The target was a DUF3243 domain-containing protein from Bacillaceae, or possibly one domain of it, and the starting design was a 94-residue helical minibinder.

Target sequence: MSILDNWDQWKDFLGDRLEATDEKGVGEGAISEMAYRLGNYLANEVEPKNAEEQILKDLWTVADEKEQHTIAHLMMKYVKNK

Starting binder: HHHHEEREREKREAIEAVREERRFMVREFRELDLSEEERRRAERLARRYYERIIEIVRERNEEGVEVIPDAVGIAIALFARPIFRRILSDVLNQ

The predicted pose of the binder on its target:
Amino acid sequence: MSILDNWDQWKDFLGDRLEATDEKGVGEGAISEMAYRLGNYLANEVEPKNAEEQILKDLWTVADEKEQHTIAHLMMKYVKNK
Amino acid sequence: HHHHEEREREKREAIEAVREERRFMVREFRELDLSEEERRRAERLARRYYERIIEIVRERNEEGVEVIPDAVGIAIALFARPIFRRILSDVLNQ
């Protein structure tokens, strides 16, 4: 069964990966910087096909650079919570 | 120069991190009941997305910004589900 096809399993898997990365000393700033670049790519070059993609794209599109880093930070914070 | 060698190593490791994330996504498509044609198309679409991500990593490295491999992997993982669902939609709704 695909982990990517189950939101709760994906959230738990991602949270575990993030925790392991924190243990290696990788800062959230480095993660959010790369996430900012990927978010820009997806928002500008990919047409959304579902509500989840559209909501993320709309938020990213109205956000400035600092707000885009904040969105990435919130995504990380969300997956770290139970 | 130590700095040049470190930047080249970091770039290579970051690109490998992107390739590892692509392999993960390909494995996830293999967990679905897709036809051989659908699976091949999903893999081709995944390559397109991940090759573009590799270019982003290269651009950051050329700008002199750190491309920490573990950070790259997590950043990709944050968007993996949207990418997976998009590819699946394209393949099934063809």
């Amino acid at each position: 069964m695909s982990i990517l096809d189950n939101w709760d399993q994906w959230k738990d898997f991602l949270g575990d990966r993030l925790e392991a990365t924190d243990e290696k000393g990788v800062g959230e700033g480095a993660i959010s910087e790369m996430a900012y670049r990927l978010g820009n790519y997806l928002a500008n070059e990919v047409e959304p096909k579902n509500a989840e993609e559209q909501i993320l794209k709309d938020l990213w599109t109205v956000a400035d650079e600092k707000e885009q880093h904040t969105i990435a930070h919130l995504m990380m914070k969300y997956v770290k919570n139970k | 120069h130590h700095h040049h060698e470190e930047r080249e190593r970091e770039k290579r490791e970051a690109i490998e991190a992107v390739r590892e994330e692509r392999r993960f996504m390909v494995r996830e498509f293999r967990e679905l009941d897709l036809s051989e044609e659908e699976r091949r198309r999903a893999e081709r679409l995944a390559r397109r997305y991940y090759e573009r991500i590799i270019e982003i990593v290269r651009e950051r490295n050329e700008e002199g910004v750190e491309v920490i491999p573990d950070a790259v992997g997590i950043a990709i993982a944050l968007f993996a589900r949207p990418i997976f669902r998009r590819i699946l939609s394209d393949v099934l709704n063809q």

The site was mostly helical. It included the target's N-terminal loop, hydrophobic residues such as Trp10, Leu38 and Met75, and charged ones such as Arg17 and Glu53. All structures and outcomes here came from a prediction model, and real binding may differ. Every replacement was made in the binder, and each mutant was built on and compared with the running best.

## Mutant 1: Glu21Ile+Phe79Glu

Glu21, in helix 1, formed a salt bridge with target Arg17. Phe79, in helix 3, lay against target Ala35, Leu38, Gly39, Leu42 and Met75. With both replaced, predicted affinity decreased sharply, and the model could not place the binder reliably. Burying a carboxylate among nonpolar residues was the likelier problem, although the missing salt bridge could have contributed.

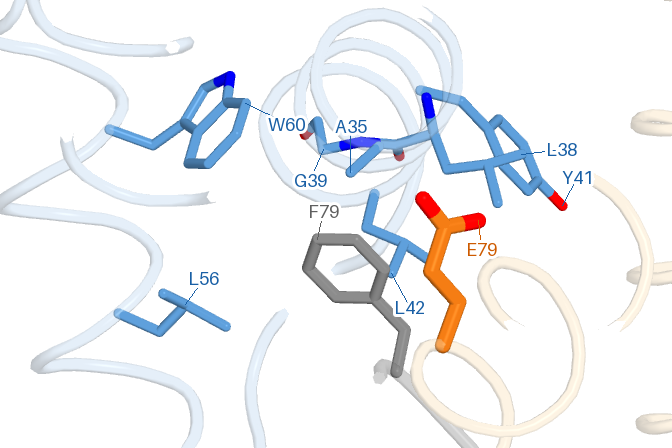
Phe79Glu overlaid on the earlier pose near target Ala35, Leu38 and Leu42, with the old side chain gray, the new one orange and target residues blue. Each close-up shows one of several predicted models, with close polar atoms joined by dashes; the text goes by what most predictions agree on, which may be fewer bonds.

## Mutant 2: Ala77Gly

Ala77, in helix 3, rested on target Trp10. The modelled interaction got much stronger, and this mutant became the running best. The backbone of Gly77 now hydrogen-bonded to that tryptophan. Glycine usually costs helix stability, but here removing the methyl group probably let the backbone approach the indole ring.

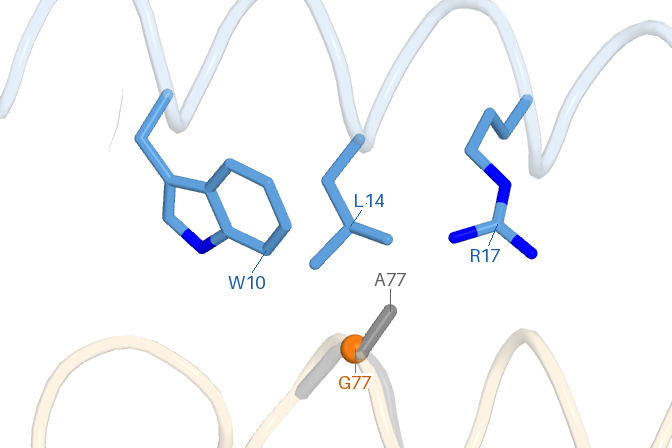
Ala77Gly beside target Trp10, Leu14 and Arg17.

## Mutant 3: Tyr49Arg

Tyr49, in helix 2, contacted target Tyr41 and Val46. The replacement was predicted to be neutral and was not kept. Arginine lost target Tyr41 but still reached Val46, perhaps through its aliphatic stem, so an aromatic ring seemed optional here.

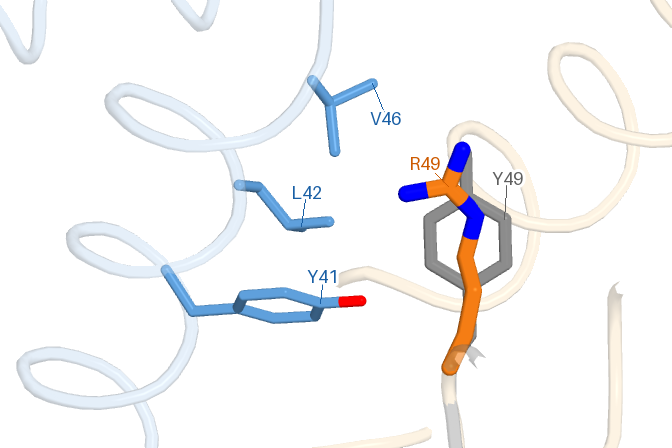
Position 49, changed from Tyr to Arg, with target Tyr41, Leu42 and Val46.

## Mutant 4: Phe24Glu

Phe24, in helix 1, nestled against target Ile3, Leu4 and Trp10. This mutant underperformed in silico and was dropped. Glutamate made no lasting contact with the target, presumably because a charged group was a poor substitute for a ring on this greasy patch.

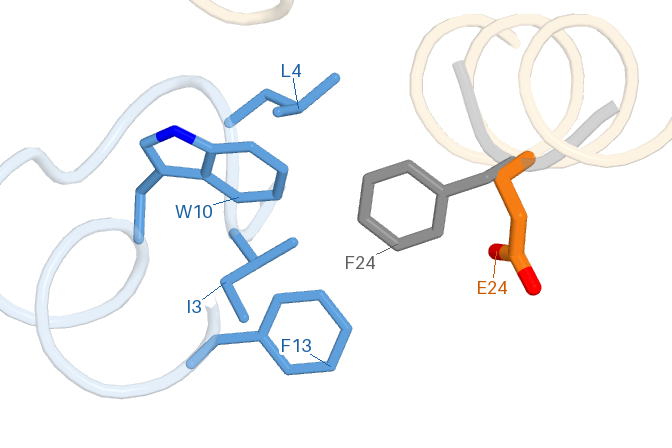
Phe24Glu next to target Ile3, Leu4, Trp10 and Phe13.

## Mutant 5: Ile76Trp

Ile76, in helix 3, sat against target Leu38. Tryptophan was predicted to be highly deleterious, leaving the running best unchanged. No trustworthy binding arrangement emerged. Both residues are hydrophobic, so size was the likely issue, with the indole too bulky for the available space.

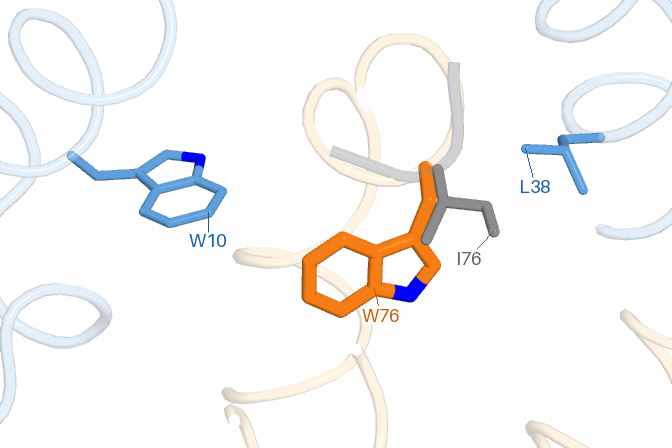
Ile76Trp with target Trp10 and Leu38.

## Mutant 6: Gly73Ser+Ile74Met

In helix 3, Gly73 only grazed target Arg17, while Ile74 contacted target Arg17, Leu18 and Ile31. Predicted affinity increased, and both replacements were carried forward. Ser73 made a backbone hydrogen bond to target Arg17. Met74 kept the isoleucine's partners and added target Leu14, which binder Leu78 no longer touched. The longer, flexible methionine may have fitted this surface better, but neither replacement was tested alone.

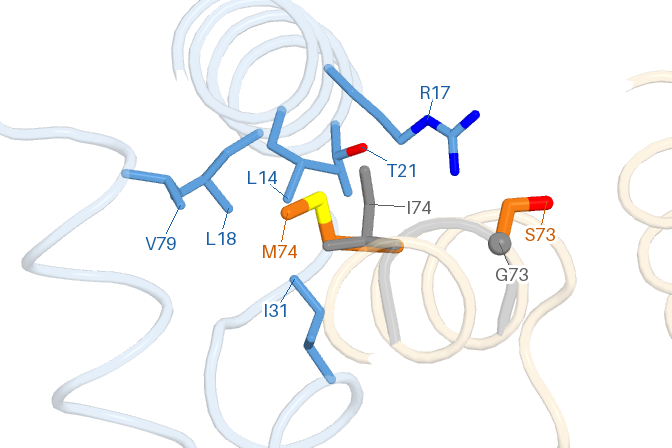
Gly73Ser+Ile74Met among target Leu14, Arg17, Leu18 and Ile31.

## Mutant 7: Pro82Tyr

Pro82, in helix 3, had only a marginal contact with target Glu53. Tyrosine was predicted to be helpful and joined the running best. Its ring lay against target Glu53 and Leu56. It probably filled space that proline had left empty, and restoring a backbone NH may also have steadied the helix.

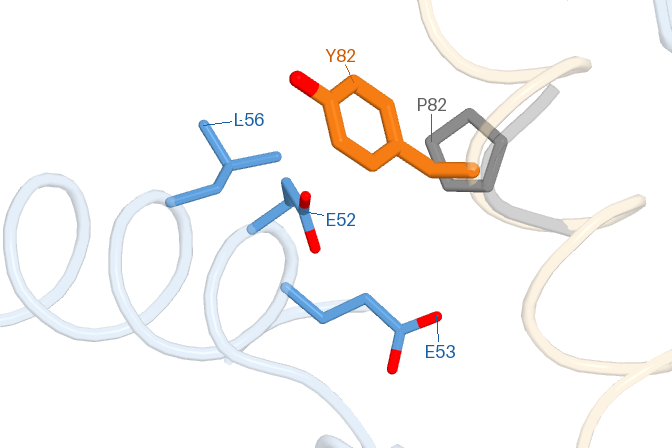
Pro82Tyr near target Glu52, Glu53 and Leu56.

## Mutant 8: Leu78Ala

Leu78, in helix 3, was tucked against target Met75 and Met76. The modelled interaction got far weaker, and the mutant was discarded. The binder's position became uncertain, which suggested that leucine was an anchor and that alanine was too short to fill its hydrophobic pocket.

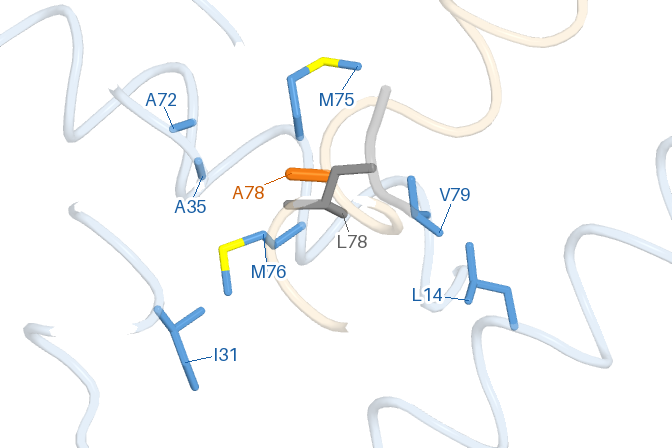
Leu78Ala amid target Leu14, Met75, Met76 and Val79.

## Mutant 9: Arg52Asp

Arg52, in helix 2, leaned on target Tyr41 and formed a salt bridge with target Glu45. Reversing the charge left predicted affinity about the same, so arginine stayed. Asp52 gave up the salt bridge but still touched target Tyr41 and now hydrogen-bonded to it. Either the new bond compensated or the ion pair had been worth little.

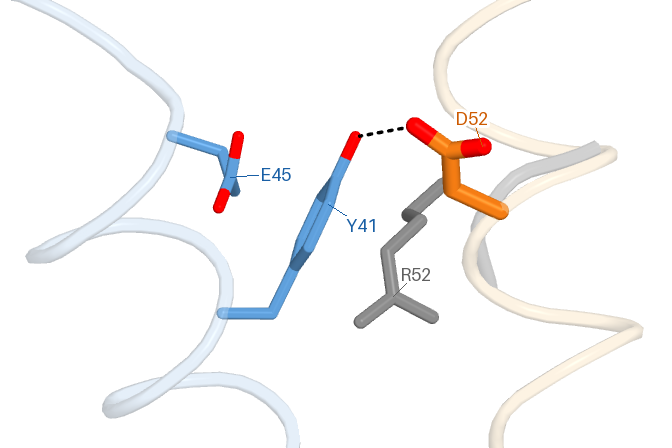
Arg52Asp opposite target Tyr41 and Glu45.

## Mutant 10: Met25Ile

Met25, in helix 1, just brushed target Leu4. The mutant performed on a par with the running best in silico and was not adopted. Isoleucine made fuller contact with that leucine, but binder Glu28 and Glu31 lost hydrogen bonds to the backbone of target Leu4 and Met1, respectively. These effects may have cancelled out.

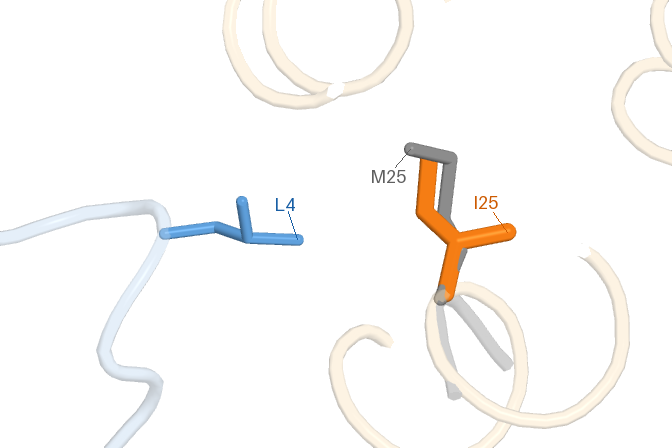
Met25Ile alongside target Leu4.

## Mutant 11: Ala80Pro

Ala80, in helix 3, was in faint contact with target Leu4. Proline was predicted to be very harmful and was rejected. It did press against that leucine, while binder Glu28 and Glu31 lost hydrogen bonds to the target's N-terminal backbone. Those losses had also accompanied the neutral Met25Ile, so they hardly explained the drop. More likely, proline distorted the helix carrying most of the interface.

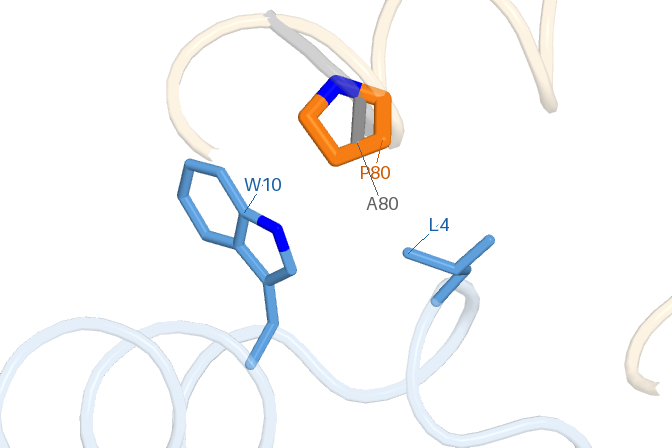
Ala80Pro close to target Leu4 and Trp10.

## Mutant 12: Val57Tyr+Leu78Met

Val57, in helix 2, scarcely reached target Met34, and Leu78 lay against target Met75 and Met76. The pair underperformed badly in silico, and neither replacement was kept. Tyr57 contacted target Met34 and hydrogen-bonded to its backbone, while Met78 added target Ala35 and Ala72 to the leucine's partners. The contacts did not explain the result. Crowding by tyrosine or a poorer fit of methionine was possible, but the two could not be separated.

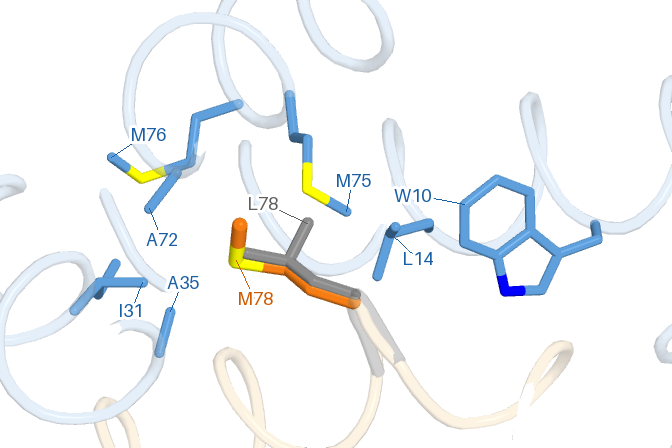
Leu78Met surrounded by target Ala35, Ala72, Met75 and Met76.

## Mutant 13: Ala80Ser+Arg86Asn

Both positions lay in helix 3. Ala80 lightly touched target Leu4. Arg86 contacted target Val46 and Lys49 and hydrogen-bonded to the backbone of target Glu47, with its positive charge close to the lysine's. Together the replacements were predicted to be beneficial, giving a new running best.

Ser80 settled against target Leu4 and hydrogen-bonded to Trp10. Asn86 kept the bond to target Glu47 and added backbone and side-chain hydrogen bonds with Glu53. The new bonds and the relief of charge repulsion were plausible causes, though the gain could not be assigned to either replacement.

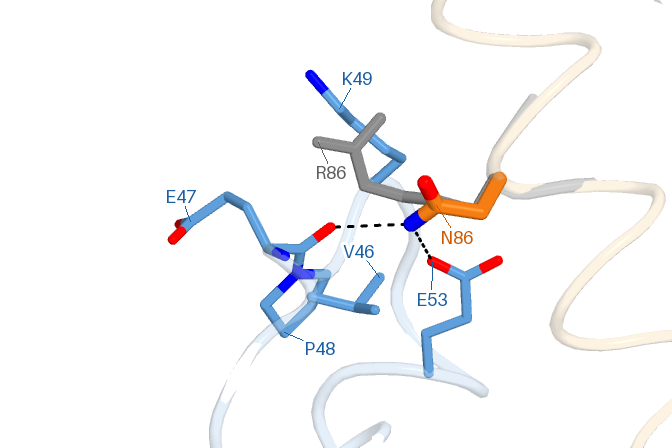
Arg86Asn by target Val46, Glu47, Lys49 and Glu53.

## Mutant 14: Arg85Ser

Arg85, in helix 3, formed a salt bridge with target Glu52. Serine was predicted to be harmless but offered no advantage, so it was not retained. It hydrogen-bonded to target Glu53 instead, suggesting that this acidic patch accepted either kind of polar partner.

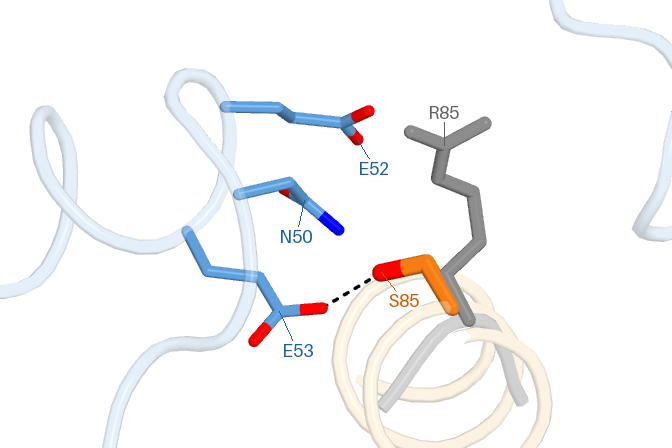
Arg85Ser facing target Asn50, Glu52 and Glu53.

## Mutant 15: Glu21Asp+Glu28Asp

In helix 1, Glu21 paired with target Arg17. Glu28 lay along target Ser2, Ile3 and Leu4, hydrogen-bonding to the serine and to the backbone of the other two. The modelled interaction was essentially unchanged, and the glutamates stayed. The aspartates preserved all these contacts, so the carboxylates probably mattered more than side-chain length.

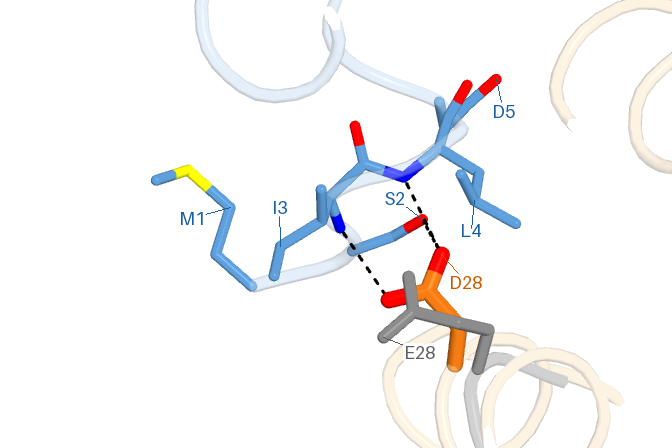
Glu28Asp at the target's N-terminus, with Ser2, Ile3 and Leu4.

## Mutant 16: Leu32Asn+Phe84Ser

Leu32, in a loop, touched target Asp5, and Phe84, in helix 3, covered target Leu4 and Asp5. Predicted affinity held roughly steady, and the pair was not carried forward. Asn32 hydrogen-bonded to target Asp5, while Ser84 retained only Leu4. This edge of the site apparently tolerated polar residues, although one replacement could have offset the other.

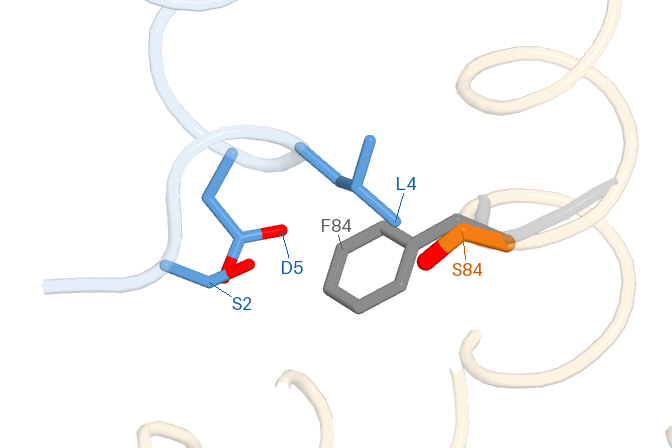
Phe84Ser near target Ser2, Leu4 and Asp5.

## The overall best design

Mutant 13 was the overall best, carrying Gly73Ser+Ile74Met+Ala77Gly+Ala80Ser+Pro82Tyr+Arg86Asn, all in helix 3. It greatly outperformed the starting design in silico, and its interface was modelled with confidence.

Final binder: HHHHEEREREKREAIEAVREERRFMVREFRELDLSEEERRRAERLARRYYERIIEIVRERNEEGVEVIPDAVSMAIGLFSRYIFRNILSDVLNQ

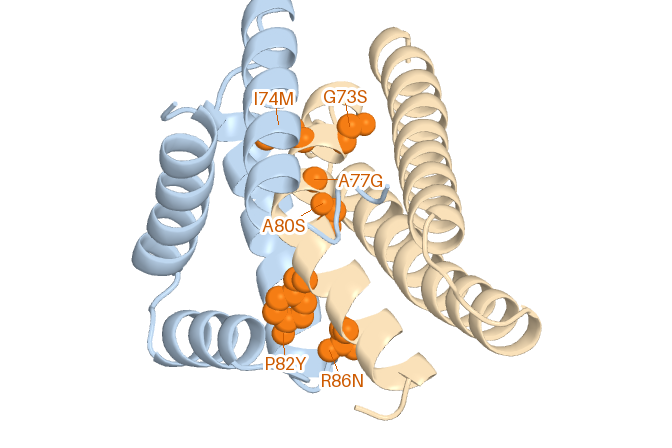
The final complex, with the target pale blue, the binder pale orange and side chains that differ from the start as orange spheres.

## What this target wants from a binder

The predictions favored an intact helix 3 with well-fitted hydrophobic side chains. That meant Leu78 against target Met75 and Met76, the moderately sized Ile76 against target Leu38, and probably Phe79 in the patch around target Ala35 and Leu42. Tyr82 extended this surface to target Leu56, and Phe24 in helix 1 covered target Leu4.

Near target Trp10, the model preferred minimal bulk, with Gly77 giving the clearest gain. Ser73 with Met74 near target Arg17 was favored as a pair. So was Ser80 at target Trp10 with the uncharged Asn86 near target Lys49 and Glu53. Positions 25, 49, 52 and 85 were more forgiving, as were 32 and 84 when changed together, and either acidic residue served at 21 and 28.

The predictions argued against shrinking Leu78 to alanine, tryptophan at 76, proline at 80, Tyr57 combined with Met78, and a negative charge at 24 or, probably, 79. Extra contacts alone did not guarantee higher predicted affinity.